The target is a DUF4325 domain-containing protein from Alphaproteobacteria.

Target sequence: MVEVNLAKATKGGSINNLSGKDRGIAVRRFLKIDEYDSSKEVVHVRVPDDMDVITPSFFQGLFSQSIVKLGGKDGFVNQYKFHANAELMKWINRGIDRSLMKRTALD

Starting nanobody (VHH) binder, numbered sequentially along the chain: QLQLVESGGGLVQAGGSLRLSCTASGSYTAAGWFRQGPGKEREFVAYIYSDDGSTEYADSVKGRFTISRDNAKNTLYLQMNSLKSEDTAVYYCAADAKGNESNSLVWGKGTRVTVSS

This is the structural model for those sequences.
Amino acid sequence: MVEVNLAKATKGGSINNLSGKDRGIAVRRFLKIDEYDSSKEVVHVRVPDDMDVITPSFFQGLFSQSIVKLGGKDGFVNQYKFHANAELMKWINRGIDRSLMKRTALD
Amino acid sequence: QLQLVESGGGLVQAGGSLRLSCTASGSYTAAGWFRQGPGKEREFVAYIYSDDGSTEYADSVKGRFTISRDNAKNTLYLQMNSLKSEDTAVYYCAADAKGNESNSLVWGKGTRVTVSS
């Protein structure tokens, strides 16, 4: 079981929101998300309850490439299991939907 | 540094309308409104994307609030109709600034809205 905690991507958790596509791409590299996409291991993503927002631009930077590689929304959610409160899950779902609308396969 | 200045808050009767403005000093990829009511956590209200103008709304405000943008004035608006006492809050403008290397939104100082019953 692979577990990823997005609080660690905030450099000590001092920031209560995640924004920016370039920041999402940087966090993708830091967390080595490409390796999990290739290995097909199920990844549990934990989002701290005190996080205000995950903007769709950040989510696109972090995961849009994974959504493409894994064959769309169904393939992505089969491999990435999000653990977040109800409000953050709404942001995550907006990010998934925006990634499907705005398929850019750029690294 | 991107700066955001809100205006348009005030006192309004339930059922009334109010328009908030947020003027930005620079560019952003998306921006929106959040609010914090008395004794509550800050919550999402509305969001607009600069690239295609698409919008998102909190369920509690859908059909009553409209977010929009005047690109020439670099100004974000929140039209609030059918106001309820539950809408009483400090309203904050927030933006996902271009080139922002921090993992936080840029925030304005807030503007207070009070809805009297």

All structures and binding effects described here come from computation rather than measurement.

## Mutant 1: D52Y

Taken on its own, the binder replacement D52Y appears to strongly disfavor predicted binding, so the starting design remains the reference, the best design so far. The binder's D52 forms a salt bridge with R98, on a target helix. Tyrosine is bulky and uncharged, and the mutant cannot be placed on the target with confidence. Either lost charge or crowding could be responsible.

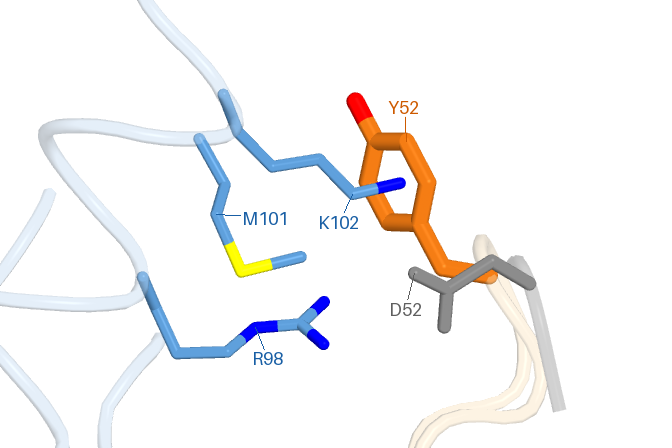
D52Y laid onto the reference pose near target R98, M101 and K102, with the old side chain gray, the new one orange and target residues blue. Each close-up shows one of several predicted models, with close polar atoms joined by dashes; some don't hold up in repeat predictions, and the text doesn't count them.

## Mutant 2: D52T

In terms of predicted binding, D52T is a large step backward from the reference. Threonine cannot form the salt bridge to target R98 either, and again no reliable complex emerges. Since a small neutral residue fails just as a large one does, the missing charge is the likelier cause.

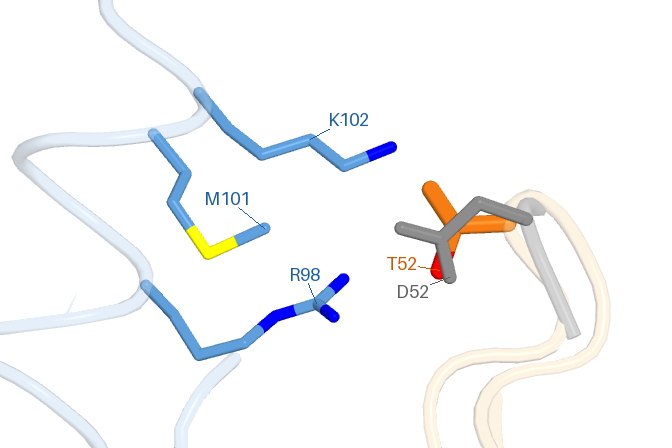
D52T laid onto the reference pose, beside target R98, M101 and K102.

## Mutant 3: D51P

As far as binding the target goes, D51P is predicted to be highly detrimental. The binder's D51 also pairs with target R98, and with proline there the binding arrangement is uncertain. Proline removes the charge and restricts the backbone, and either effect may matter.

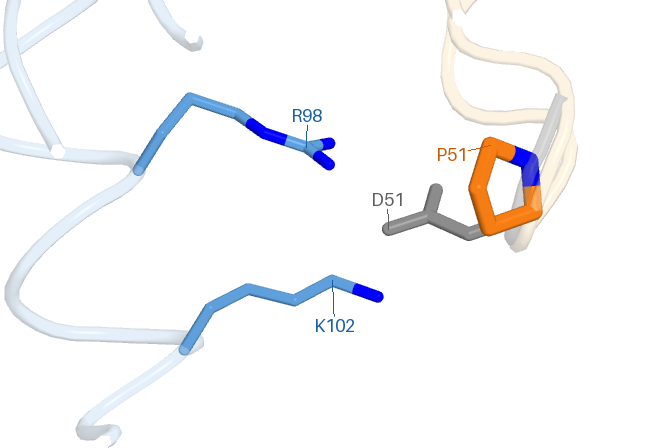
D51P superimposed on the reference pose, with target R98 and K102.

## Mutant 4: Y49F

If Y49F is tested, it is expected to come out far behind the reference. The binder's Y49 rests against target P56 and R98, whereas the mutant has no dependable placement. Phenylalanine lacks only the hydroxyl, which suggests that this group matters, although the packing contacts do not show why.

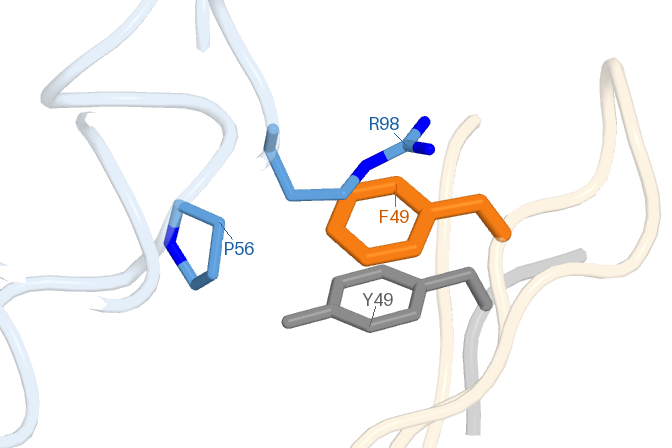
Y49F with target P56 and R98.

## Mutant 5: T29Y

Per the model, T29Y probably enhances recognition of the target, and this mutant becomes the reference. T29, in the binder's first antigen-binding loop, only grazes target S57. Tyrosine lies against both K21 and S57, which belong to target helices. Its long aromatic side chain plausibly covers surface that threonine cannot reach.

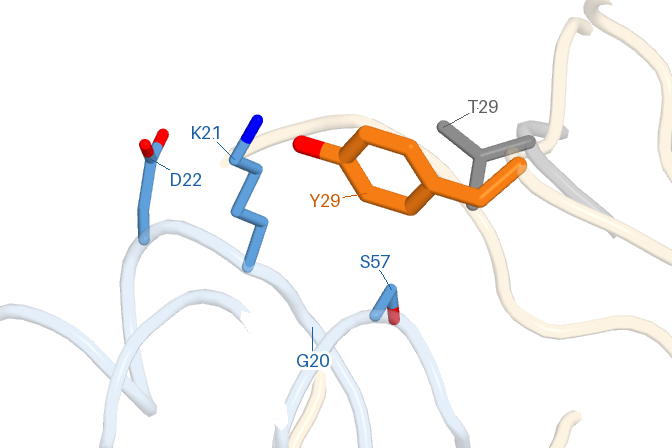
T29Y among target G20, K21, D22 and S57.

## Mutant 6: N103G

When you put N103G into the binder, predicted affinity for the target rises, and the replacement joins T29Y in the reference. N103, in the binder's third antigen-binding loop, makes only glancing contact with target K11, N17, L18, S19 and R23. Glycine instead forms a backbone-to-backbone hydrogen bond with S19, in a target loop.

Its neighbors gain too: binder S102 makes a backbone hydrogen bond to target K11, while binder S104 and L105 settle against target I15 and S19, respectively. Removing the side chain probably lets the loops fit more closely.

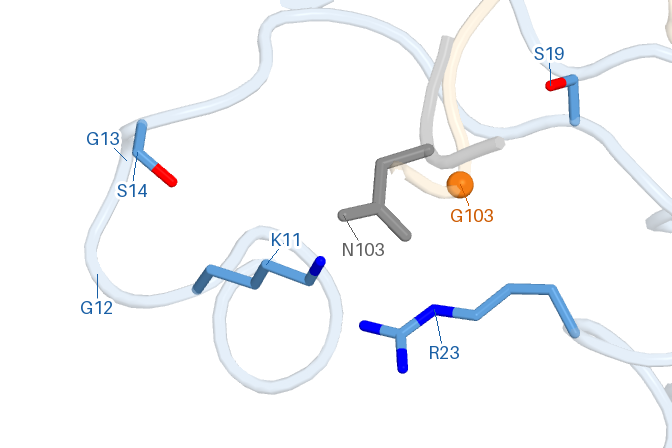
N103G with target K11, S19, R23 and nearby residues.

## Mutant 7: L105Y

By itself, L105Y appears to strongly disfavor binding in the model. The binder's L105 makes backbone hydrogen bonds to target N17 and S19 and nestles among target loop residues N17, S19, V53 and T55. Tyrosine touches the same residues but loses those bonds. Binder D96 also stops packing against target S19, and binder E101 and S102 lose their backbone bonds to target K11. The larger ring may push the loop out of alignment.

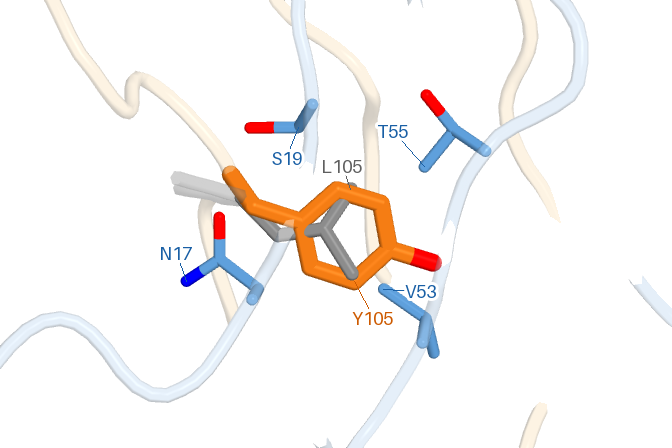
L105Y among target N17, S19, V53 and T55.

## Mutant 8: G103A

In terms of computed binding, G103A is a step backward from the reference. Alanine keeps the backbone bond with target S19, but binder E101 and S102 lose theirs to target K11. Even a methyl group seems to disturb this loop, through either bulk or reduced backbone freedom.

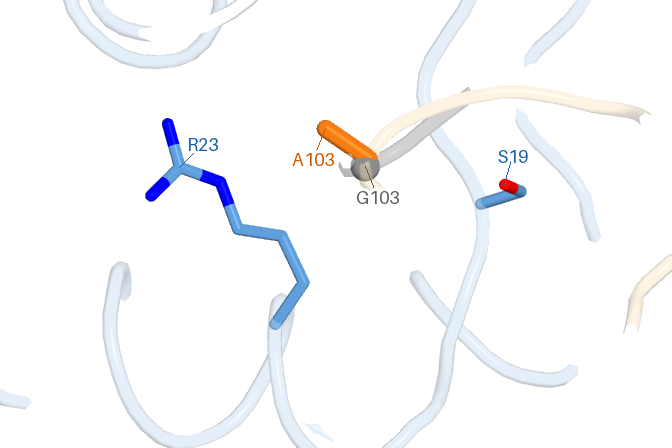
G103A beside target S19 and R23.

## Mutant 9: Y47H

As far as binding the target goes, Y47H is predicted to be about neutral, and the reference keeps Y47. Both rings at this binder framework position lie against W91 on a target helix, so a smaller aromatic seems sufficient. Binder D96 loses its packing against target S19 at no evident cost.

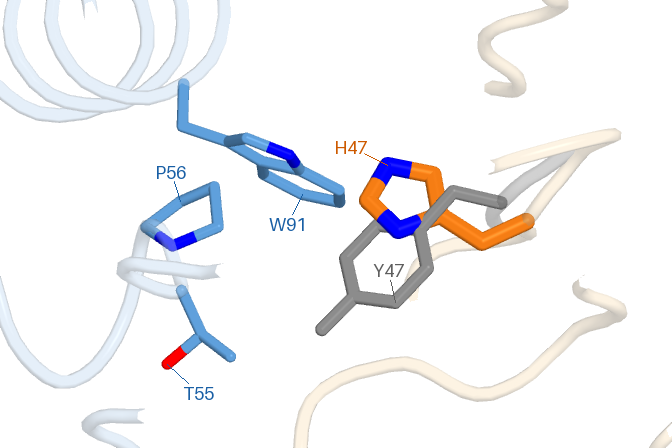
Y47H with target T55, P56 and W91.

## Mutant 10: L105P

If L105P is tested, the prediction is that it falls far behind the reference. Proline still touches target N17 and S19, but gives up leucine's backbone bonds to them and its packing against target V53 and T55. This fits a residue with no backbone NH and a short reach.

Elsewhere, binder Y29 and Y47 lose their packing against target G20 and W91, respectively. A new hydrogen bond from binder Y29 to target D22 and a salt bridge from binder D52 to target K102 do not compensate.

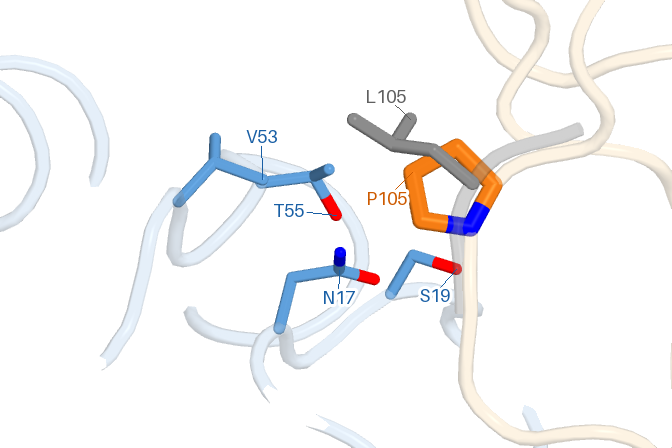
L105P among target N17, S19, V53 and T55.

## Mutant 11: Y29F and E101W

Per the model, Y29F with E101W probably impairs recognition of the target severely. In the reference, binder Y29 lies against target G20, K21 and S57, and binder E101 makes a backbone hydrogen bond to target K11. The mutant yields no trustworthy complex to inspect. One replacement removes a hydroxyl and the other trades a charge for a large ring, and their effects cannot be separated.

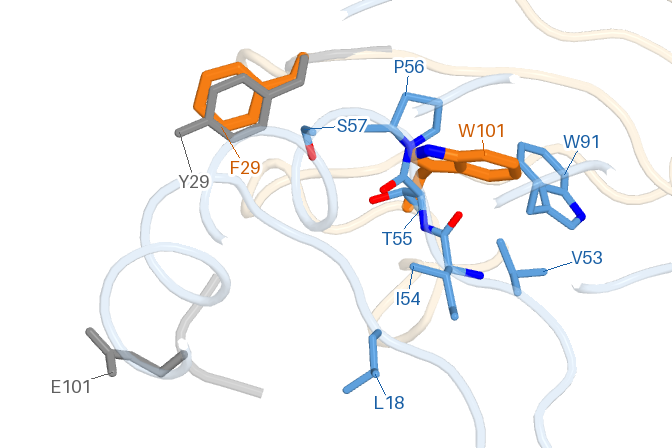
Y29F and E101W laid onto the reference pose, with target residues including L18, V53, S57 and W91.

## Mutant 12: G103V

When you put G103V into the binder, modelled affinity falls sharply. Valine loses the backbone bond with target S19 and merely brushes target N17, S19 and R23. The bonds from binder E101 and S102 to target K11 also disappear. With asparagine, alanine and valine all behind glycine, this position seems to need a shape that side chains hinder, especially one branched next to the backbone.

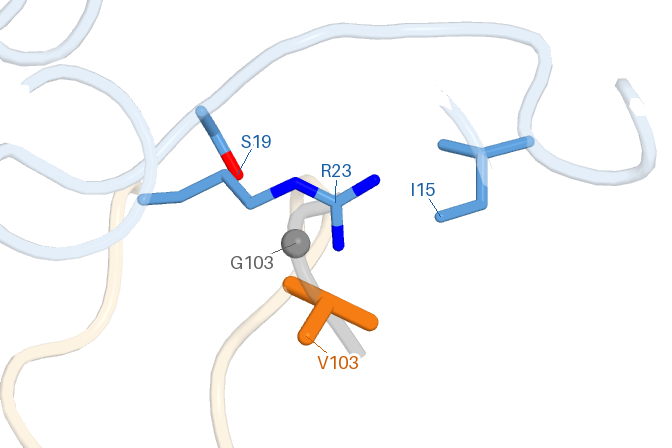
G103V with target I15, S19 and R23.

## Mutant 13: S104F

Taken alone, S104F appears to disfavor predicted binding. Phenylalanine preserves serine's contact with target I15 and its backbone bond to target S19, and adds packing against target N17. However, binder Y29 and F44 lose their packing against target G20 and R94, respectively, and binder E101 loses its bond to target K11. Accommodating the rigid ring may shift the binder enough to outweigh the local gain.

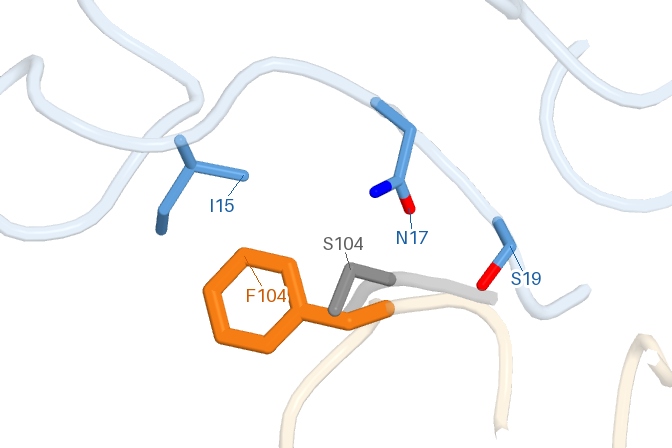
S104F beside target I15, N17 and S19.

## Mutant 14: Y29T

In terms of predicted binding, Y29T is a step back from the reference. Restoring threonine trades packing against target G20, K21 and S57 for a faint touch on S57. Binder D96 also stops packing against target S19 and T55, and binder E101 loses its bond to target K11. Tyrosine's advantage therefore persists with G103 in the binder.

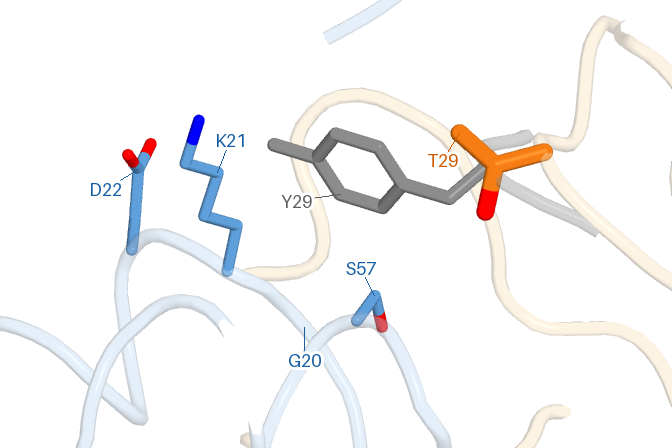
Y29T among target G20, K21, D22 and S57.

## Mutant 15: S54G and S104Q

As far as binding the target goes, S54G with S104Q is predicted to be beneficial, and both enter the reference. Glycine at binder position 54 gives up serine's hydrogen bond to target R98 and makes no lasting contact. Binder Q104 keeps the backbone bond to target S19 while its packing moves from target I15 to N17.

A flexible polar side chain may suit that loop, or glycine may ease the turn beside binder D51 and D52, but neither replacement is tested alone. Binder E101 loses its bond to target K11 here too, so that loss need not make a mutant worse.

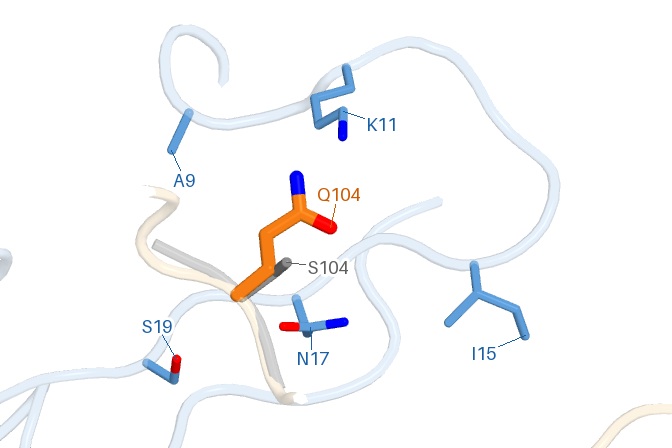
S104Q with target A9, K11, I15, N17 and S19.

## Mutant 16: Y47W and D51E

If Y47W and D51E are tested together, they are expected to come out roughly level with the reference, and neither is kept. Tryptophan lies against target W91 as tyrosine does, while the longer glutamate switches its salt bridge from target R98 to K102. Preserving aromatic character and charge may explain the tolerance, though opposing effects could also cancel.

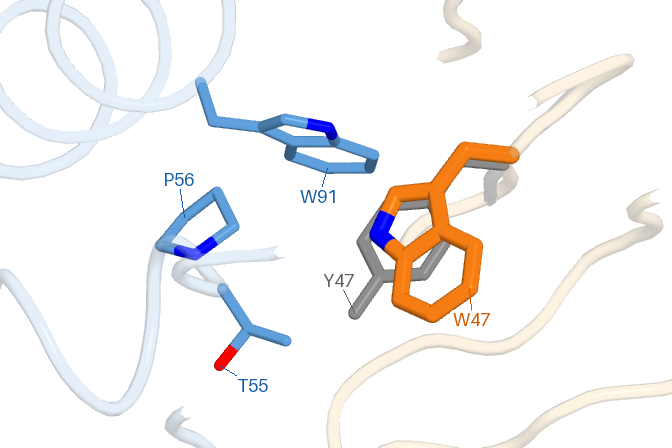
Y47W with target T55, P56 and W91.

## The resulting design

The best design overall carries T29Y, S54G, N103G and S104Q. It ranks far above the start in predicted binding, and its interface is modelled with confidence.

Final sequence: QLQLVESGGGLVQAGGSLRLSCTASGSYYAAGWFRQGPGKEREFVAYIYSDDGGTEYADSVKGRFTISRDNAKNTLYLQMNSLKSEDTAVYYCAADAKGNESGQLVWGKGTRVTVSS

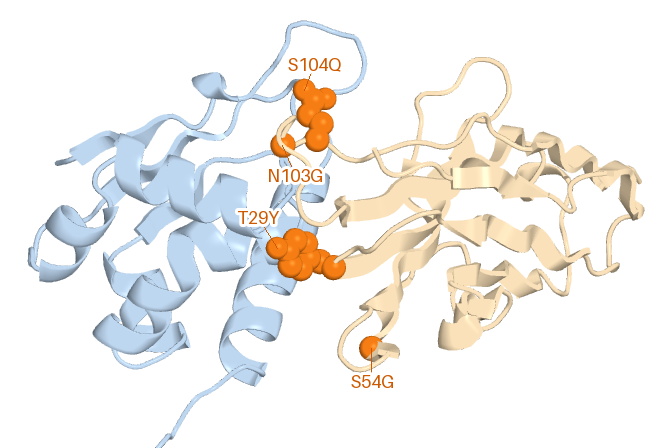
The whole final complex, with the target pale blue, the binder pale orange and side chains that differ from the start as orange spheres.

## What this target wants

Along the target loop containing N17 and S19, the predictions favor close backbone pairing. That calls for glycine at binder position 103 and leucine at 105, which also reaches target V53 and T55. Glutamine at binder position 104 is favored in combination with glycine at 54.

On the target helices, the predictions favor acidic residues at binder positions 51 and 52 facing target R98, tyrosine at 49 against target P56 and R98, and tyrosine at 29 against target K21 and S57. Target W91 meets binder F44 and an aromatic at 47, where ring size seems flexible. Binder D96 hydrogen-bonds to target G20, T55 and S57, binder E56 pairs with target R94, and binder F34 touches target V53, although these positions, like F44, are never varied.

In the binder, the predictions argue against neutral residues at 52, proline at 51 or 105, removing the hydroxyl at 49, shrinking 29 to threonine, adding a side chain at 103, and placing bulky rings at 104 or 105.